The target is a HicB-like antitoxin domain-containing protein from the Microgenomates group.

Target sequence: MGKVQFALSVIVIKEGDSFIAYSPALDLSTAGETYAEAKKRFEEAVGIFFEEISQKNTVDKALTELGWQKQNNEYLPPMVVGSQTENFSVPRFVN

Starting antibody Fv, numbered sequentially along each chain: VH: QVQLVQSGAEVKKPGSSVKVSCKASGGSSSGITIHWVRQAPGQGLEWIGRIFIDIGVTNYNQKFKGRATITADKSTSTAYMELSSLRSEDTAVYYCARINFSIPGLLAYWGQGTLVTVSS VL: QIQLTQSPSSLSASVGDRVTITCSASSSVKYIYWYQQKPGKAPKAWIYYTDNLASGVPSRFSGSGSGTDYTLTISSLQPEDFATYYCQQYSNRLLTFGGGTKVEIK

Structure prediction before any mutation:
């Protein structure tokens, strides 16, 4: 069948020797040993997510609960409107 | 087929800590979110918190913040819940539950439960 | 934090009866989830997104409601339906459960 295209904000984190892809809009994360693997697994998980909510006829409910907004019969994901690195001073941490 | 297997029953003294494990198997190997829920004898269900195993991000019921610590080992797909400063009212069956990530508000799969008894 | 109040806390009914359980939220929620639990067993997912039946749930069960007021209905009670039913909400990544409604055979 035809594909529907949309854009999602995805955050990729390196944690130790792992890479983690996370979407706030879907509250969905995946991991991989490489950046490419984490991204590939994330794309697969998103595909499964939308396939399942379509098959269950829960698209409206699932996206509404995740904070998406419906406009003109299209859904708009929650947007990441800012990202910045800030410096903080905290008390020295010891065991 | 998704399965959650929990560690065995425990008897603890007041003031001590308990750590319950929950091993997830089957289903997606990524995107695993584990919730912890307890049920005191004859009582209802009480949510403790959750963890996204892959990123280690947690959310807690405010009632348990400061006493409950939820952790995970993503290499084994295992979540842990540690409750400290135990009291007799912490006697309960502790469940882990896993969502289906397409329905993130639904606790779709449940472990068998772990009885924790706190007595002097 | 949103609180859920179920009523009644328990009820007795005969096989074939129509049973209605209510779940009231302290503030508006988007959807309610329902769980069935039998003694000595873990809860089972029963209804999601207010009115969608989980896999294997008989069609005599239905859910409805919006805002703060939600219901679970059993159109014709069967012997296997005697259990405790819990409502649950999920908002802002936090979960709360209702107190439960025990359905007993008369």
């Amino acid at each position: 069948m035809g594909k529907v295209q949309f854009a999602l904000s995805v955050i990729v984190i390196k944690e130790g020797d792992s890479f983690i892809a996370y979407s706030p809009a879907l509250d969905l994360s995946t991991a991989g040993e490489t950046y490419a693997e984490a991204k590939k697994r994330f794309e697969e998980a998103v595909g499964i997510f939308f396939e399942e909510i379509s098959q269950k006829n829960t698209v409206d409910k699932a996206l509404t609960e995740l904070g998406w907004q419906k406009q003109n019969n299209e859904y708009l994901p929650p947007m990441v409107v800012g990202s910045q690195t800030e410096n903080f001073s905290v008390p020295r941490f010891v065991n | 087929q998704v399965q959650l297997v929990q560690s065995g029953a425990e008897v603890k003294k007041p003031g001590s800590s308990v750590k319950v494990s929950c091993k997830a198997s089957g289903g997606s190997s990524s995107g695993i979110t584990i919730h912890w829920v307890r049920q005191a004898p004859g009582q209802g269900l009480e949510w403790i918190g959750r963890i996204f195993i892959d990123i280690g991000v947690t959310n807690y019921n405010q009632k348990f913040k400061g006493r409950a610590t939820i952790t995970a080992d993503k290499s084994t797909s295992t979540a842990y819940m540690e409750l400290s400063s135990l009291r007799s009212e912490d006697t309960a069956v502790y469940y882990c539950a896993r969502i289906n990530f397409s329905i993130p508000g639904l606790l779709a799969y449940w472990g068998q439960g772990t009885l924790v008894t706190v007595s002097s | 934090q949103i609180q859920l109040t179920q009523s009644p806390s328990s009820l007795s009914a005969s096989v074939g009866d129509r049973v209605t359980i209510t779940c009231s939220a302290s503030s508006s929620v988007k959807y309610i989830y329902w769980y069935q639990q039998k003694p000595g067993k873990a809860p089972k997912a029963w209804i999601y997104y207010t009115d969608n039946l989980a896999s294997g749930v008989p069609s005599r069960f239905s859910g409805s409601g919006s805002g703060t007021d939600y219901t679970l209905t059993i159109s014709s009670l069967q012997p296997e339906d005697f259990a405790t039913y819990y409502c649950q909400q999920y908002s802002n990544r936090l979960l709360t459960f209702g107190g439960g409604t025990k359905v007993e055979i008369k």

All structures and changes in binding here are computed predictions, and none has been confirmed by measurement.

## Light-chain Y33E

Here is what light-chain Y33E does to this binder: it lowers predicted affinity. The replacement trades an aromatic ring in CDR-L1 for a negative charge. Neither the mutant nor the starting design is placed reliably on the target, so no contact can be blamed. The starting design remains the reference, meaning the best design so far.

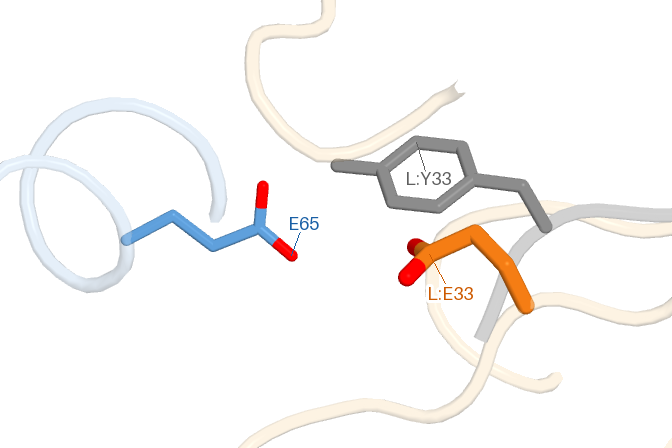
Light-chain Y33E near target Glu65, with the old side chain in gray, the new one in orange and the target residue in blue. Here and below, any dashes link polar atoms that lie close in one sampled model; the discussion ignores those that don't recur across predictions.

## Light-chain Y49T

Checked in silico, light-chain Y49T looks like a downgrade. Threonine keeps a hydroxyl at this CDR-L2 position but offers much less surface than tyrosine. The missing ring may be the cause, although both binding modes are too uncertain to show it.

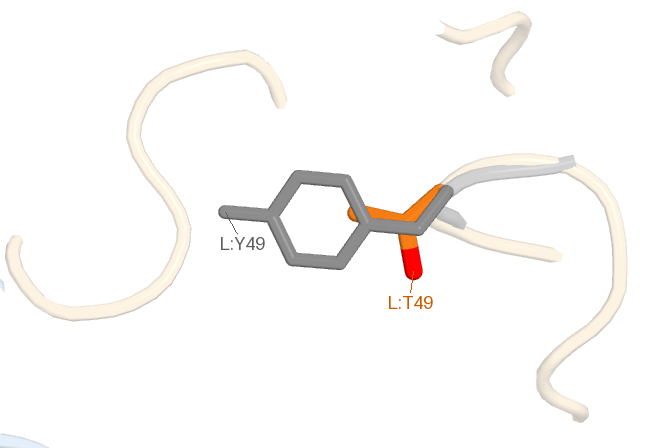
Light-chain Y49T, with the old binder laid onto the new pose and no target residue close enough to draw.

## Light-chain D51S

Consider light-chain D51S. Relative to the reference, predicted affinity is lowered. CDR-L2 loses a negative charge, but without a dependable model of either complex we cannot tie the loss to a particular partner.

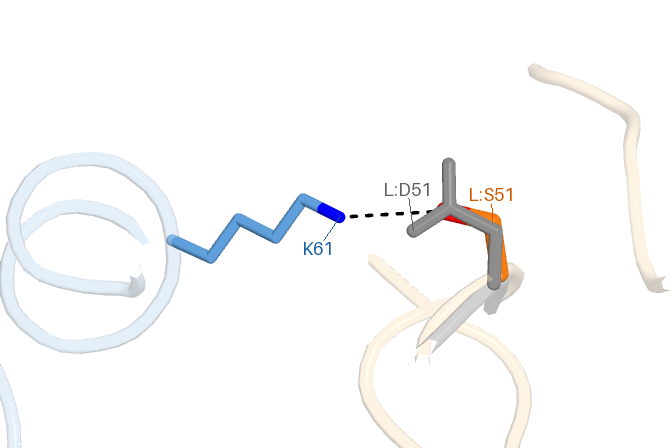
Light-chain D51S near target Lys61.

## Light-chain Y48D

With light-chain Y48D, computed affinity roughly holds. A framework tyrosine becomes a small acid, a sizeable chemical change with little apparent effect. The antibody's placement is still unresolved, and the replacement is not kept.

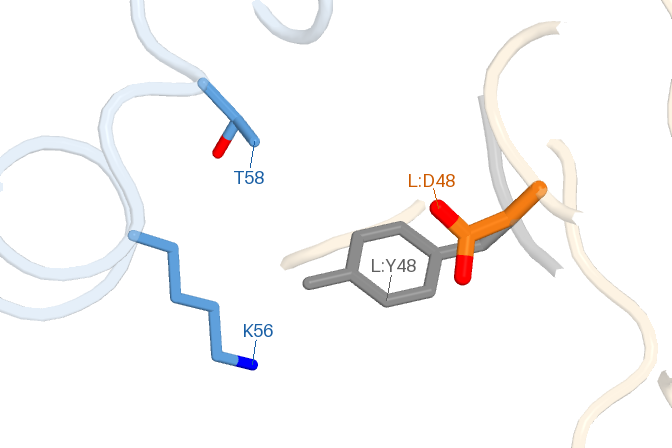
Light-chain Y48D with target Lys56 and Thr58.

## Light-chain D51K

When you put light-chain D51K into the binder, expected affinity falls. Removing this CDR-L2 charge and reversing it both hurt the starting design, which suggests a preference for the acid. Again, there are no trustworthy contacts to support the inference.

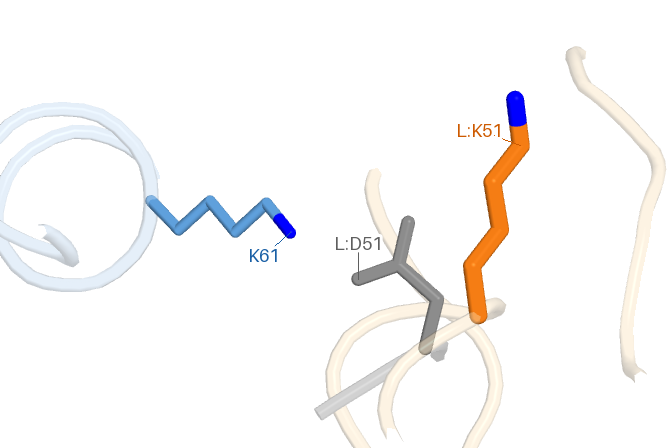
Light-chain D51K near target Lys61.

## Heavy-chain F52K

Here is what heavy-chain F52K does: it raises predicted affinity. With phenylalanine at this CDR-H2 position the binding mode is uncertain, whereas with lysine a defined complex emerges. Lys52 rests against target Tyr22 and Asp27 and donates a hydrogen bond to the Asp27 backbone.

Lysine plausibly suits this spot because it combines a hydrocarbon stem for packing with a positive tip beside an acidic residue. Phenylalanine can supply only the packing. This mutant becomes the reference.

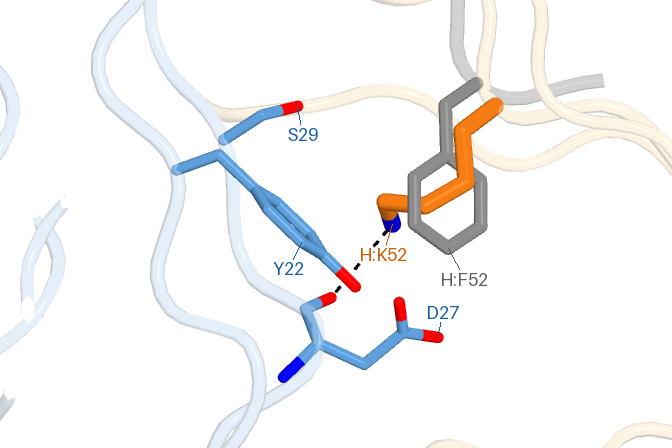
Heavy-chain F52K with target Tyr22, Asp27 and Ser29.

## Light-chain Y49A

Checked by computation, light-chain Y49A looks like a large downgrade. In the reference, this CDR-L2 tyrosine lies across target Thr58, Lys61, Ala62 and Glu65, a helical surface. With alanine, the complex can no longer be modelled with confidence. Since threonine also fares worse here, the broad ring is probably what matters, and Tyr49 stays.

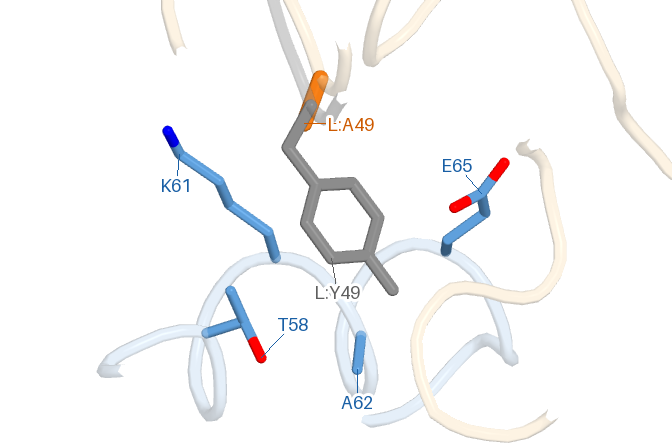
Light-chain Y49A with target Thr58, Lys61, Ala62 and Glu65.

## Heavy-chain V57I

Consider heavy-chain V57I. Modelled affinity is raised relative to the reference. Val57 in CDR-H2 has no lasting contact with the target, while isoleucine, one carbon larger, reaches target Tyr22. Nearby, heavy-chain Lys52 gains contact with target Leu28, and heavy-chain Asp54 loses its hydrogen bond to target Ser29. The added packing seems to outweigh that loss, and V57I joins F52K in the reference.

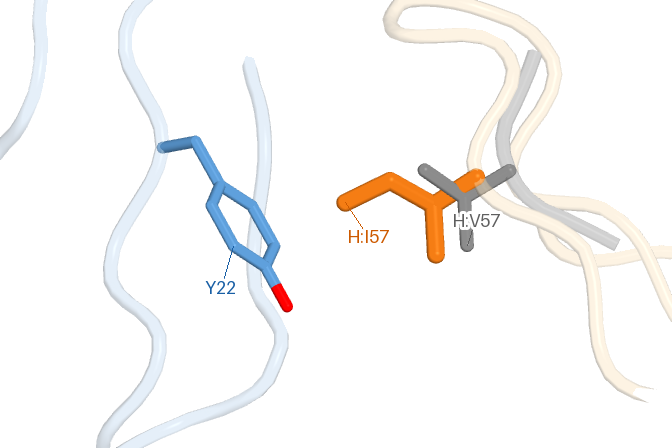
Heavy-chain V57I beside target Tyr22.

## Light-chain Y31H

After light-chain Y31H, predicted affinity stays about level. Tyr31 in CDR-L1 touches target Lys61, Thr64 and Glu65, and the smaller histidine retains only Lys61. Light-chain Lys30 also loses its packing and backbone hydrogen bond with target Thr64. Heavy-chain Asp54, however, regains its bond to target Ser29, which may compensate. The reference keeps tyrosine.

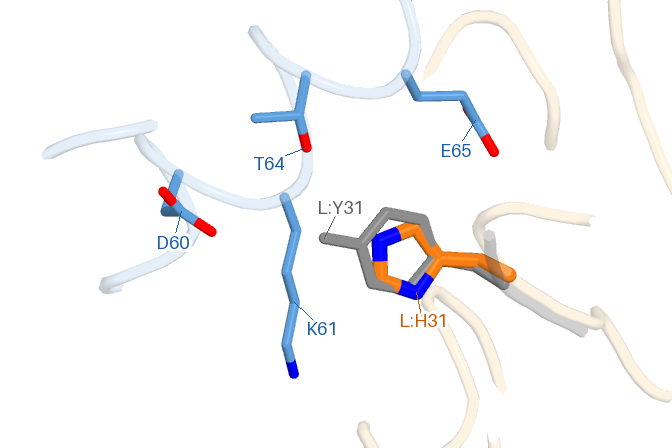
Light-chain Y31H with target Asp60, Lys61, Thr64 and Glu65.

## Light-chain N52L

When you put light-chain N52L into the binder, computed affinity holds. Asn52 in CDR-L2 hydrogen-bonds to target Lys61, and leucine leans against that residue instead. Elsewhere, heavy-chain Ser102 gains a hydrogen bond to target Lys56. A lysine has both polar and nonpolar parts, which may be why either neighbour is tolerated. The replacement is not carried forward.

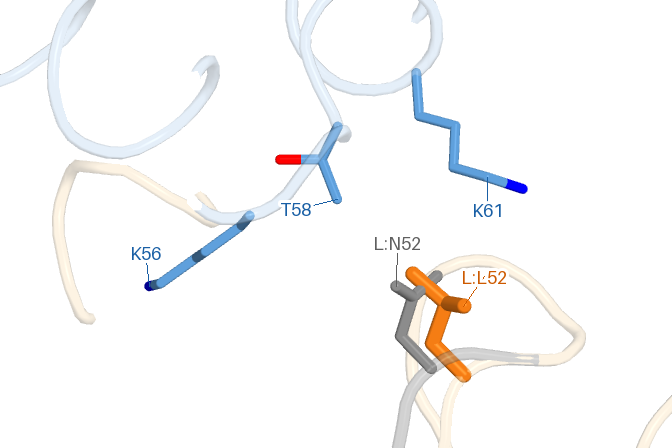
Light-chain N52L with target Lys56, Thr58 and Lys61.

## Heavy-chain I55Y

Here is what heavy-chain I55Y does: it leaves predicted affinity about unchanged. From CDR-H2, both side chains cover the same strand residues, target Ile13, Ile20 and Tyr22. The bulkier tyrosine adds no partner, and heavy-chain Ile57 loses touch with target Tyr22. Isoleucine appears sufficient for this hydrophobic patch and is retained.

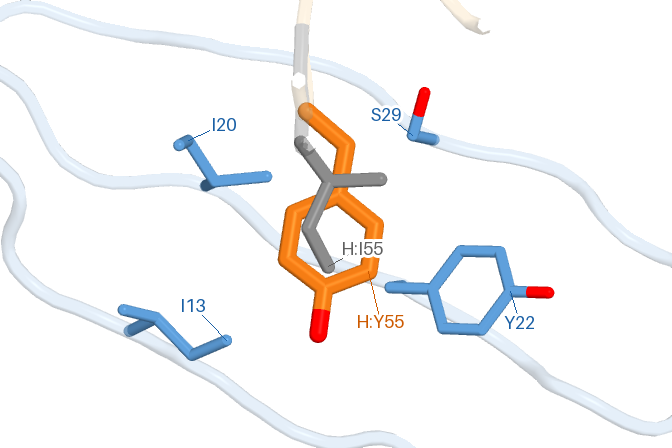
Heavy-chain I55Y with target Ile13, Ile20, Tyr22 and Ser29.

## Heavy-chain R50G

Checked in silico, heavy-chain R50G looks like a wash. Arg50 in CDR-H2 forms a salt bridge with target Asp27, and glycine offers no stable contact in its place. Heavy-chain Lys52 also loses its bond to the Asp27 backbone and its contact with target Leu28.

The contacts do not explain why these losses cost so little. One possibility is that the salt bridge barely repays the cost of stripping water from its charges. The reference is unchanged.

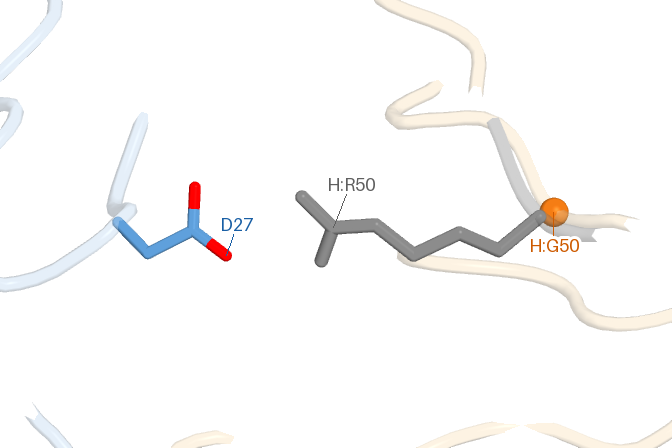
Heavy-chain R50G near target Asp27.

## Heavy-chain I99P

Consider heavy-chain I99P. Compared with the reference, predicted affinity is raised. Neither residue at this CDR-H3 position makes a persistent target contact, so the effect is presumably indirect. Further along the loop, heavy-chain Ser102 gains a hydrogen bond to target Lys56, while heavy-chain Pro104 loses contact with target Leu66.

That hydrogen bond also appears with light-chain N52L, to no net benefit, so it may not be the whole explanation. Proline restricts the backbone and could hold the loop nearer its bound shape. I99P is added to the reference.

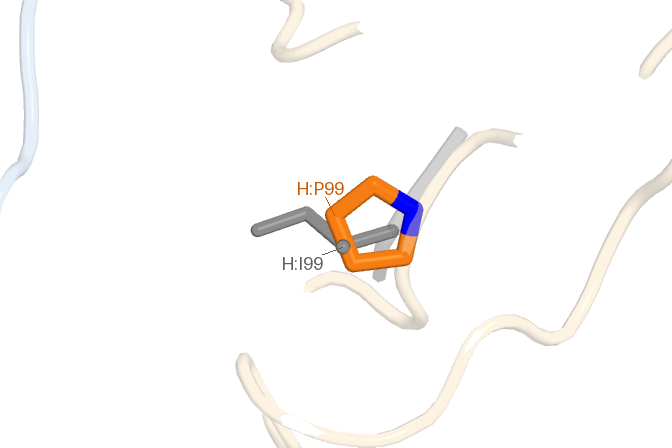
Heavy-chain I99P, with no target residue close enough to draw.

## Heavy-chain F101G

As a result of heavy-chain F101G, expected affinity decreases. Phe101 in CDR-H3 nestles against target Leu28, Ile48 and Phe49, whereas glycine only grazes Phe49. Heavy-chain Ser102 loses its hydrogen bond to target Glu52, heavy-chain Ile103 leaves target Lys56, and light-chain Tyr31 leaves target Glu65. Heavy-chain Pro104 recovers target Leu66, but that apparently cannot offset an uncovered hydrophobic patch and a looser loop. Phe101 stays.

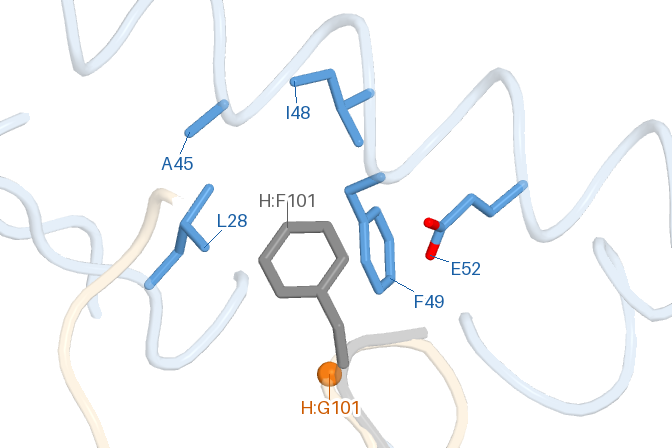
Heavy-chain F101G with target Leu28, Ala45, Ile48, Phe49 and Glu52.

## Heavy-chain G31L

When you put heavy-chain G31L into the binder, modelled affinity falls. Gly31 in CDR-H1 makes a backbone-to-backbone hydrogen bond with Ser29 in a target strand. Leucine gives up that bond and contacts target Thr30 instead. Its bulk probably prevents the close approach that the two backbones need, and the reference keeps glycine.

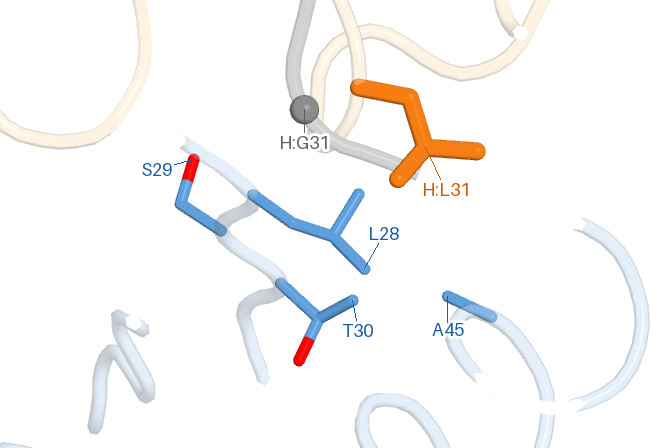
Heavy-chain G31L with target Leu28, Ser29, Thr30 and Ala45.

## Light-chain D51S in a different background

Here is what light-chain D51S does to the current reference: it leaves predicted affinity about the same. Asp51 forms a salt bridge with target Lys61, which serine scarcely reaches. Heavy-chain Ile103 also loses contact with target Lys56, as does light-chain Tyr31 with target Thr64.

The same replacement is unfavorable in the starting design, so its effect depends on context. Perhaps the improved heavy chain makes this charge less important. The replacement is not adopted.

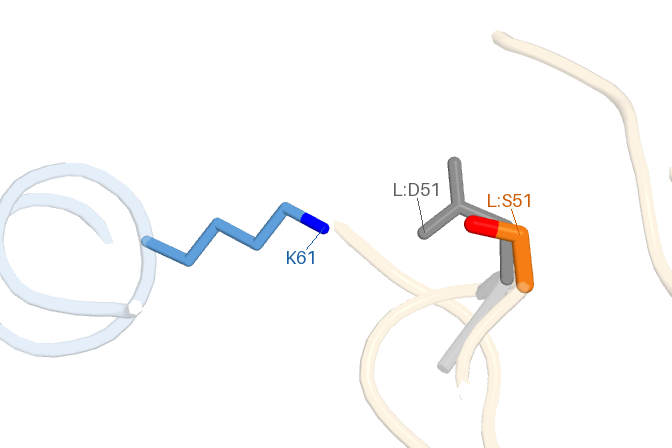
Light-chain D51S beside target Lys61.

## What the predictions favor

The best design carries heavy-chain F52K, V57I and I99P. It is predicted to bind far better than the starting design, and its interface is modelled with moderate confidence.

Final design: VH: QVQLVQSGAEVKKPGSSVKVSCKASGGSSSGITIHWVRQAPGQGLEWIGRIKIDIGITNYNQKFKGRATITADKSTSTAYMELSSLRSEDTAVYYCARPNFSIPGLLAYWGQGTLVTVSS VL: QIQLTQSPSSLSASVGDRVTITCSASSSVKYIYWYQQKPGKAPKAWIYYTDNLASGVPSRFSGSGSGTDYTLTISSLQPEDFATYYCQQYSNRLLTFGGGTKVEIK

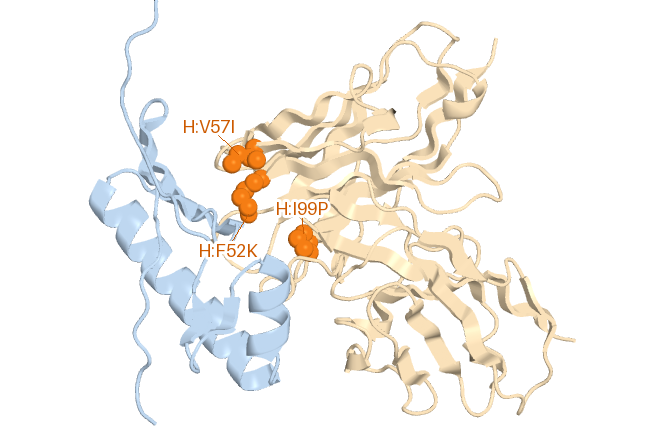
The whole final complex, with the target in pale blue, the binder in pale orange and the side chains that differ from the start as orange spheres.

Against the target's strands, the predictions favor lysine at heavy-chain 52, where it can both pack and hydrogen-bond, and isoleucine at heavy-chain 57 to reach target Tyr22. Heavy-chain 55 accepts isoleucine or tyrosine over the adjoining hydrophobic patch, while glycine at heavy-chain 31 lets the backbones pair. In CDR-H3, they favor proline at 99, probably for loop shape, and phenylalanine at 101 to cover target Leu28, Ile48 and Phe49.

Against the helical surface from target Thr58 to Glu65, they favor tyrosine at light-chain 49 and 33. Tyr33 hydrogen-bonds to target Glu65 in the final model, so a glutamate there would likely be repelled.

The changes to avoid are shrinking light-chain Tyr49 or heavy-chain Phe101, adding bulk at heavy-chain 31, and placing a like charge opposite target Glu65 or Lys61. The salt bridges from heavy-chain Arg50 and light-chain Asp51 seem less essential: in the improved backgrounds tested, each can be removed singly at little predicted cost.